Scientist: How does a nanobody hold on to a site that mixes a strand's polar backbone with aromatic and charged side chains? The target is an SCP domain-containing protein from Phytophthora kernoviae.

Target sequence: MLTASAAQGHSNDMATNNIFGHTGSDGSSMSERITAAGYVWQFAAENVAAGQVSVEAVMVSWMNSPGHRDNILNPSATMFGTALAINPGSTYVRYWTQNFASGSTESCS

Starting nanobody, numbered sequentially along the chain: QVQLQESGGGLVQPGGSLRLSCAASGLTFSTYDASWYRQAPGKERELVATTSSDGGSTQYADSVKGRFTISRDNAKNTVSLQMNSLKPEDTAVYYCNLERDRPGAKAEYWGQGTQVTVSS

Predicted starting complex, target first:
Amino acid sequence: MLTASAAQGHSNDMATNNIFGHTGSDGSSMSERITAAGYVWQFAAENVAAGQVSVEAVMVSWMNSPGHRDNILNPSATMFGTALAINPGSTYVRYWTQNFASGSTESCS
Amino acid sequence: QVQLQESGGGLVQPGGSLRLSCAASGLTFSTYDASWYRQAPGKERELVATTSSDGGSTQYADSVKGRFTISRDNAKNTVSLQMNSLKPEDTAVYYCNLERDRPGAKAEYWGQGTQVTVSS
């Protein structure tokens, strides 16, 4: 849904610019990216990972990490998106982003 | 369900005091950094004060230093802002913010806001 475009944009940024974390190469924060994707939100969250070779592997890693797991299991999250970008020339090759949000104006079905 | 509920706002004369409180539920409050922000009509939301998850580090906007004190009580899941020597320019909606930044995992919550009006 809409969080998928924010997640894909951040994965692309990390892979292209060889950065890893929650701050984009343009200085953008997680919350700025989710807002730019069209959400009006009171809750936003982000999981990132680098190097895992499959969706299964990254999900195992996230579920074994209390902070990442809390974001995945948060019952307040009503929208989420997961993305992957690949750049063989970058440090970790594969860059994963998962975004979550909830807010007062949600109309997606 | 996660809820943030601000309280303690109101109308006060210049020079007066108010204490804002933010009660958090549905999350592990002690793992979150807590902040107060404010937004006056026609202005951008600005940081007022922040305290680290264990209360060991605090920061204040220059405009409130020496007048405002942020504190938290992790046993009661609250963060408070003591506002002394209030000025008309402190008039704003005050918002509670919780943020947790772990390696590769970030989460952020906002409250609904409480109005503070400083006027004679």

Colleague: All the structures and binding effects here are computed, with no experimental measurements behind them. The nanobody mainly uses CDR3 and the framework just after it. Its G104, K106, E108 and W110 pair backbone to backbone with the target's strand residues V48, E46, A44 and Q42, while its R100 forms a salt bridge with target D70. Each trial edits the template, meaning the best design so far, which begins as this sequence.

Scientist: Suppose I claim that G104P+Y109F binds better than the template. Do you agree?

Colleague: I disagree; it is predicted to bind far worse, with no reliable placement on the target. The backbone of G104 hydrogen-bonds to target V48 and H68, and proline, rigid and lacking an amide hydrogen, may disrupt that. Phenylalanine also lacks the hydroxyl available to Y109 for bonding to target N74. Either could be responsible.

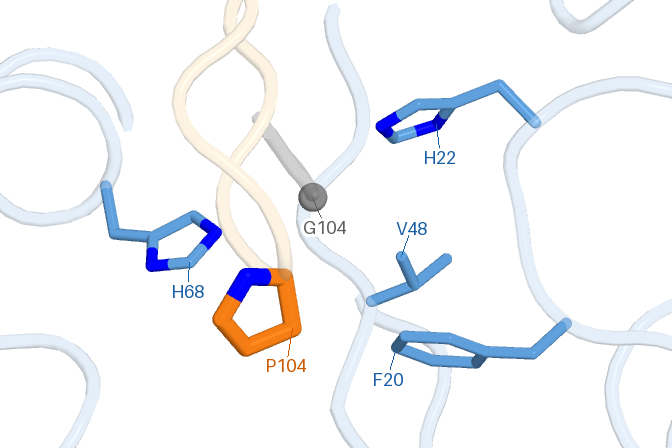
G104P near target F20, H22, V48 and H68, with the old side chain gray, the new one orange and the target blue. These views use one predicted model apiece and draw its polar contacts as dashes; a bond that most other predictions lack is treated as absent in the text.

Scientist: In deciding what to keep, should we expect A105D+K106T to bind worse than the template?

Colleague: Yes, it is predicted to be worse. D105 still lies against target G67 and H68, and T106 keeps the lysine's contacts while adding packing on target E46. The contacts don't explain the loss, though adding an acid and removing a base might be unwelcome near target E46 and D70.

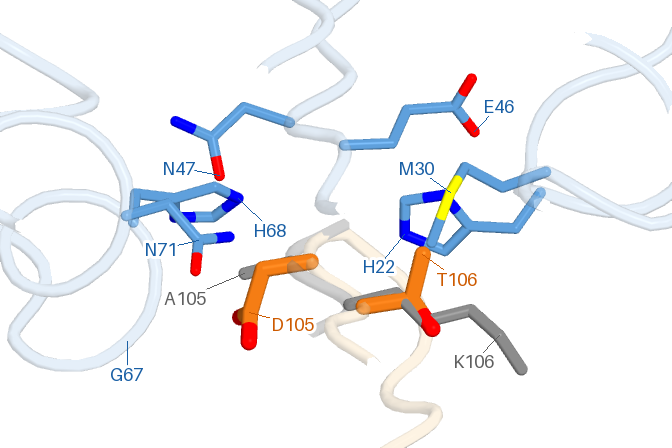
A105D+K106T with target H22, M30, E46, G67, H68 and N71.

Scientist: Would K106S+E108D outcompete the template?

Colleague: No, it is predicted to lose badly, and no convincing complex emerges. In the template, K106 rests on target H22 and M30, and E108 on target W41. Both replacements are shorter and may cover those surfaces less well.

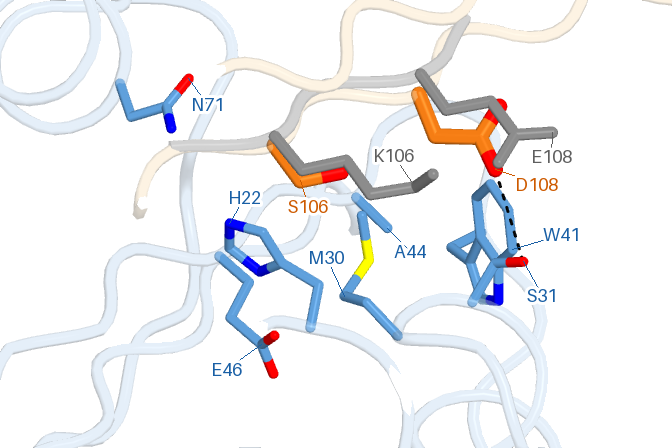
K106S+E108D with target H22, M30, W41, A44 and E46.

Scientist: Will the target be bound less tightly after G104K+A107G?

Colleague: Yes, far less tightly in the prediction, which leaves the binding mode uncertain. Lysine adds length and charge where G104 bonds to target V48 and H68. A107 only grazes the target, but glycine there could loosen the segment that pairs with the strand.

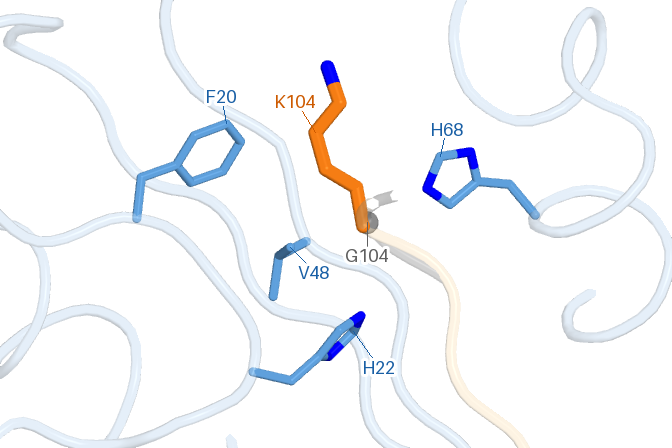
G104K beside target F20, H22, V48 and H68.

Scientist: Good or bad for binding: G104V+E108D?

Colleague: Very bad, as modelled, with no dependable structure to inspect. Valine branches right beside the backbone that meets target V48, and aspartate shortens the side chain lying on target W41. E108D has now appeared in two large losses, though never alone.

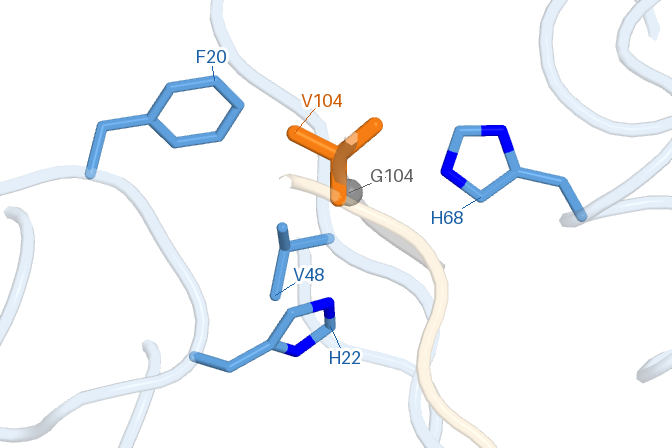
G104V beside target F20, H22, V48 and H68.

Scientist: Does binding get worse or better with P103Y+K106A?

Colleague: Most likely neither; the prediction is about level, so the template stays. Y103, like the proline, only brushes target H68. A106 gives up target M30 but still touches H22 and bonds through its backbone to E46 and N71. The nanobody's R100 loses its salt bridge, while its D101 gains contact with target H22 and its E108 with target S31. Lysine at 106 seems dispensable here.

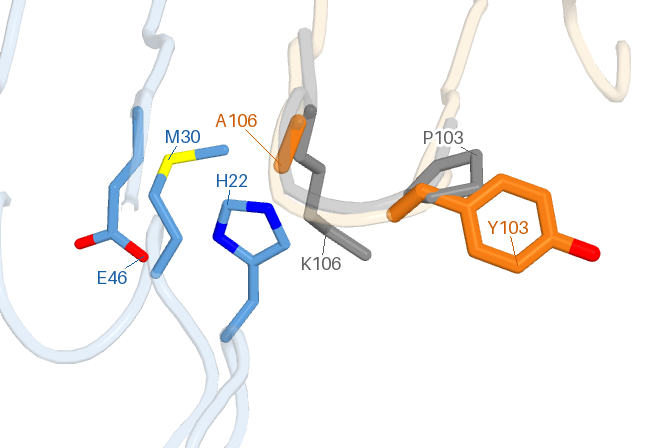
P103Y+K106A with target H22, M30 and E46.

Scientist: My claim is that G104Y+A105N is a better binder than the template. Agree or disagree?

Colleague: Agree, it is predicted to bind better, and it becomes the template. Y104 keeps the glycine's backbone bonds and adds packing against target F20, G21 and V48. N105 makes the same contacts as alanine, and the nanobody's R102 gains a backbone bond to target H22. A ring covering that largely nonpolar patch is a plausible cause, though the two edits aren't separated.

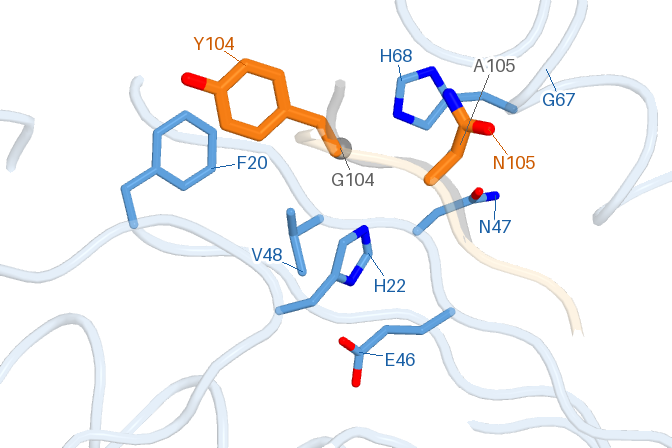
G104Y+A105N with target F20, H22, V48, G67 and H68.

Scientist: Should Y104L+K106L bind worse than this new template?

Colleague: Yes, it is expected to be far worse, and its position on the target is unresolved. Leucine could in principle suit target F20 and V48 at 104, or H22 and M30 at 106. Its forked shape may fit poorly at one or both, so being hydrophobic seems insufficient.

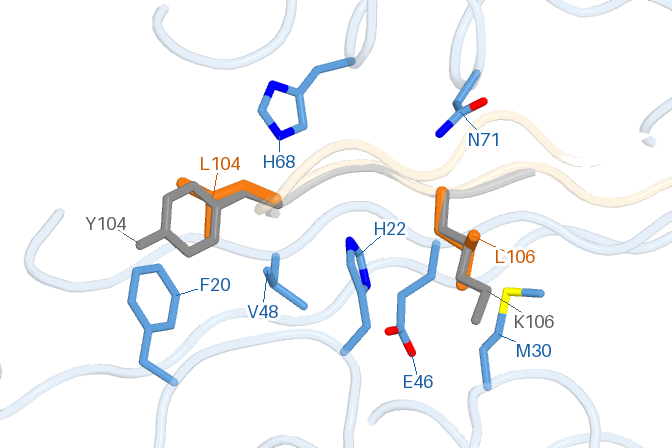
Y104L+K106L with target F20, H22, M30, V48 and H68.

Scientist: Would Y104R+Y109V outcompete the template for the target?

Colleague: Plausibly not; they are predicted to be evenly matched, and the template stands. R104 loses target G21 but still covers F20 and V48, perhaps because its flat guanidinium can stand in for a ring. V109 retains target F43 without the hydrogen bond to N74, and the nanobody's V2 now touches F43 too, which may compensate.

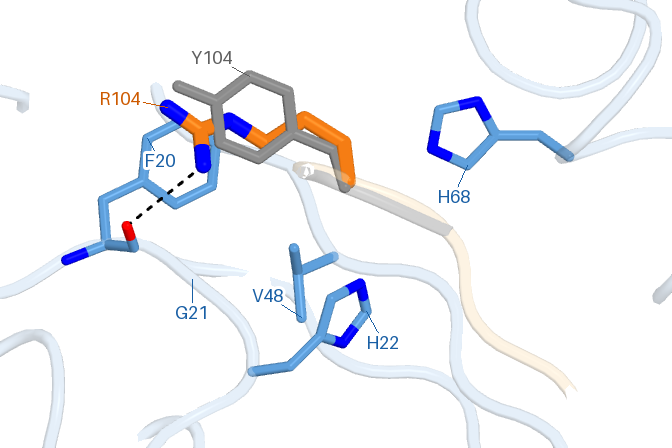
Y104R with target F20, G21, H22, V48 and H68.

Scientist: Does R100I+Y104W loosen the hold on the target?

Colleague: Yes, greatly, according to the prediction, which finds no trustworthy arrangement. Isoleucine cannot form R100's salt bridge with target D70, and tryptophan may be too broad for the tyrosine's place by target F20 and V48. That bridge vanished in the level P103Y+K106A trial, so its loss alone is a doubtful explanation.

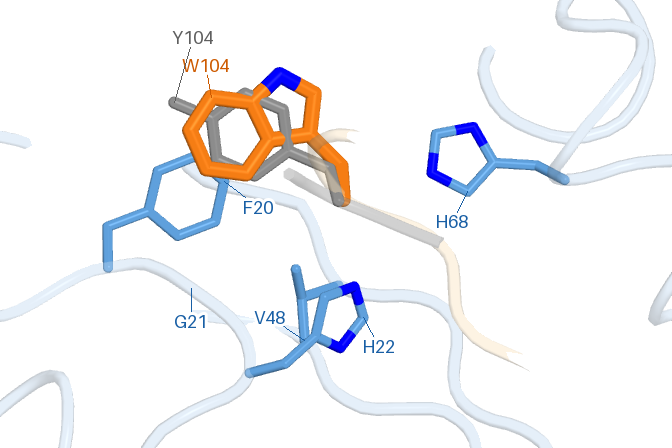
Y104W with target F20, G21, H22, V48 and H68.

Scientist: Is K106T+A107R good or bad for binding?

Colleague: Good, in the prediction, so both edits enter the template. T106 preserves the lysine's contacts, including target H22 and M30. Where alanine made only glancing contact, R107 lies on target A45, hydrogen-bonds to N71 and the backbone of G67, and takes over the D70 salt bridge from the nanobody's R100. Y104 also gains a backbone bond to target H22. Arginine's reach and hydrogen-bond donors seem well suited to this helical part of the target, although the gain belongs to the pair.

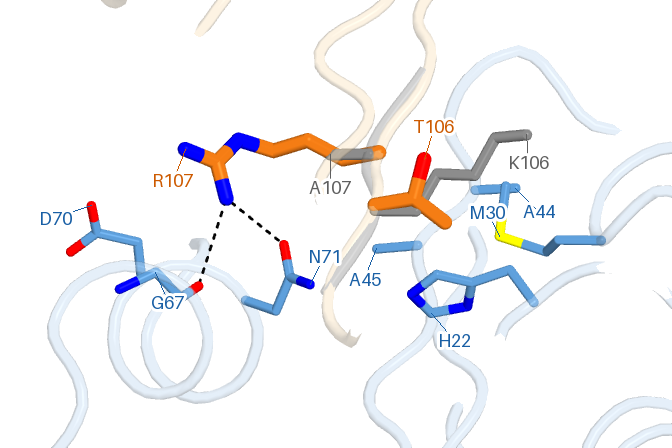
K106T+A107R with target H22, M30, A45, G67, D70 and N71.

Scientist: Can you tell me whether T106S+Y109F makes binding worse or better?

Colleague: Much worse, by the prediction. Without threonine's methyl, S106 loses target M30, and without the hydroxyl, F109 loses target N74 while staying on F43. Y104's bond to target H22 goes too, though E108 gains one to target S31. The M30 and N74 contacts were each lost before in level trials, so neither alone readily explains a drop this large.

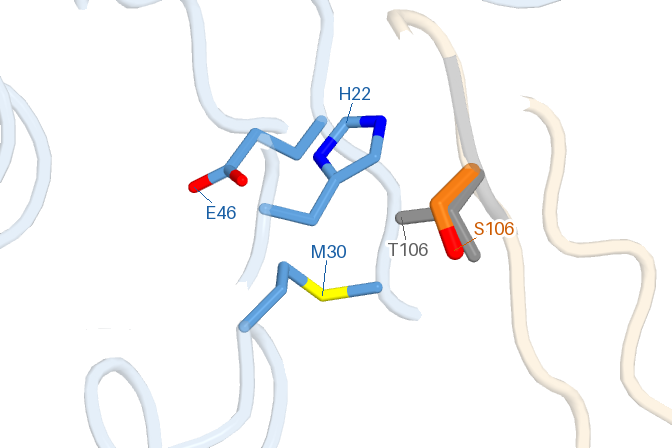
T106S with target H22, M30 and E46.

Scientist: Say I claim that N105K+E108L beats the template. Would you agree?

Colleague: No, the predicted binding is far worse, and the complex is too uncertain to read. N105 sits against target G67 and H68, where a long, charged lysine may be awkward. Leucine might suit target W41, but it removes the carboxylate of E108, which can reach target S31 in some variants.

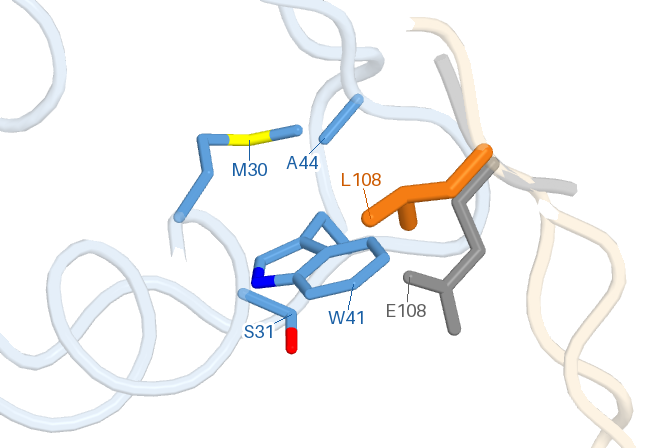
E108L with target M30, S31, W41 and A44.

Scientist: For choosing what to keep, should P103T+Y104M bind worse than the template?

Colleague: Yes, far worse, as computed. T103 skims the target just as proline does. M104 keeps the backbone bonds and the packing on target F20 and V48, trading G21 for H68. Such small shifts don't account for the result; replacing two rings with more flexible residues may leave the loop less well organized.

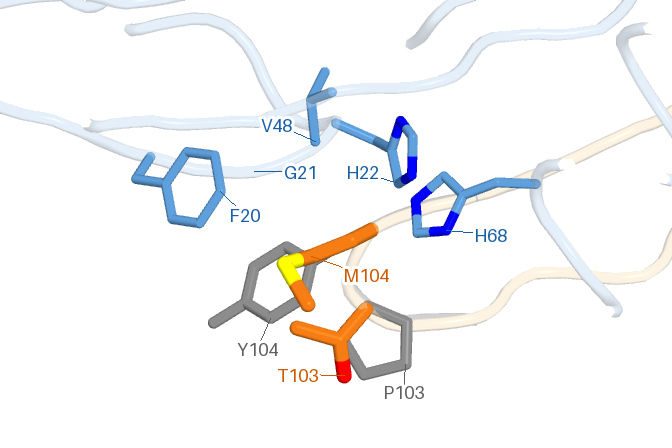
P103T+Y104M with target F20, G21, H22, V48 and H68.

Scientist: Could Y104W+T106F outcompete the template?

Colleague: No, it is expected to lose heavily, with no credible docked structure. Both edits add bulk, one by target F20 and V48, the other by target H22 and M30. Crowding could keep the nanobody's backbone from reaching the strand, which would also fit the earlier loss involving W104.

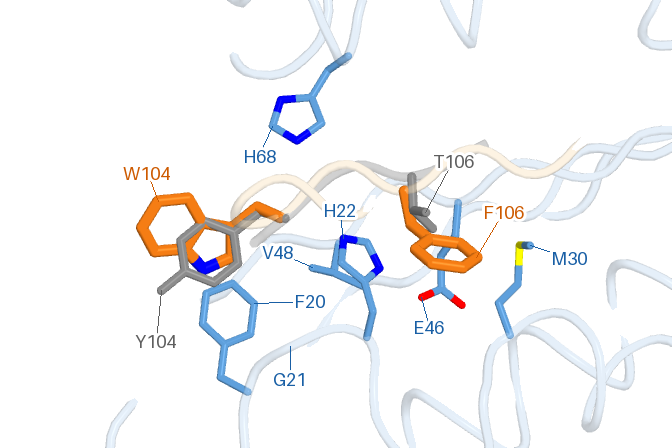
Y104W+T106F with target F20, H22, M30, E46 and V48.

Scientist: Will binding be less tight after R102S+Y109T?

Colleague: Yes, it is predicted to be much less tight. S102 keeps the backbone bond to target H22. T109 stays on target F43 and swaps the bond to N74 for one to the backbone of Q42, and the nanobody's R100 even regains target D70. The contacts leave the loss unexplained.

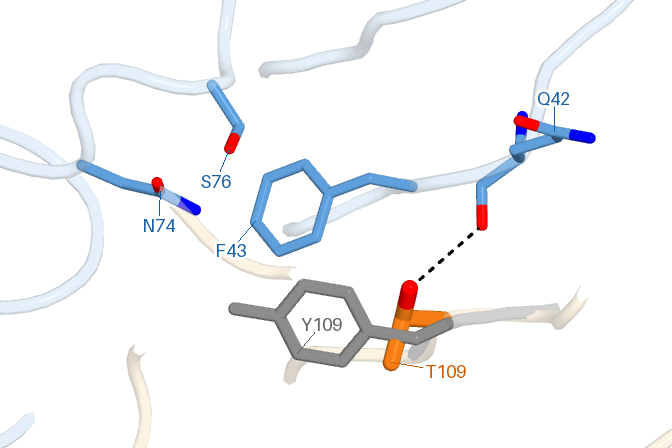
Y109T with target Q42, F43, N74 and S76.

Scientist: Which design comes out best overall?

Colleague: The one carrying G104Y+A105N+K106T+A107R. It is predicted to bind far better than the starting nanobody, with a confidently modelled interface.

Final sequence: QVQLQESGGGLVQPGGSLRLSCAASGLTFSTYDASWYRQAPGKERELVATTSSDGGSTQYADSVKGRFTISRDNAKNTVSLQMNSLKPEDTAVYYCNLERDRPYNTREYWGQGTQVTVSS

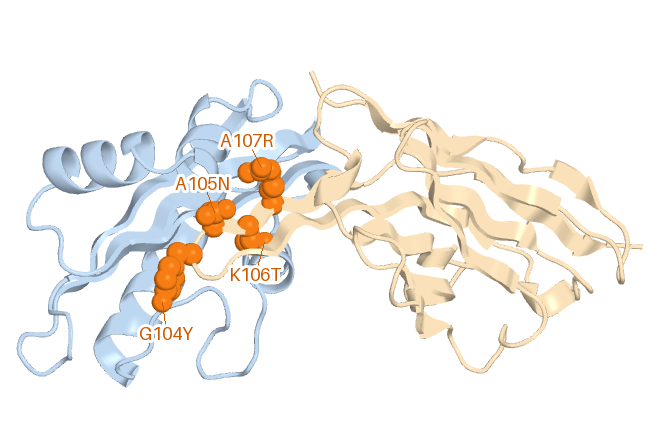
The whole final complex, with the target pale blue, the nanobody pale orange and the side chains changed from the start as orange spheres.

Scientist: So what does this target want from a binder?

Colleague: The predictions favor an extended segment whose backbone, at binder positions 104, 106, 108 and 110, pairs with target V48, E46, A44 and Q42. At 104 they favor tyrosine over target F20, G21 and V48, with arginine tolerated in one pairing. At 105 they favor a compact, neutral residue such as asparagine against target G67 and H68. At 106, threonine covers target H22 and M30, although lysine and alanine also appear workable. At 107, they favor arginine reaching target G67, D70 and N71. The best design also retains E108 and W110 on target W41, and Y109 by target F43 and N74.

The predictions argue against proline, valine, leucine, methionine, lysine or tryptophan at 104, charge at 105, and serine, leucine or phenylalanine at 106. They also discourage aspartate or leucine at 108 and phenylalanine or threonine at 109. Every edit comes with a partner, so these are warnings drawn from combinations, and any one substitution might fare differently alone.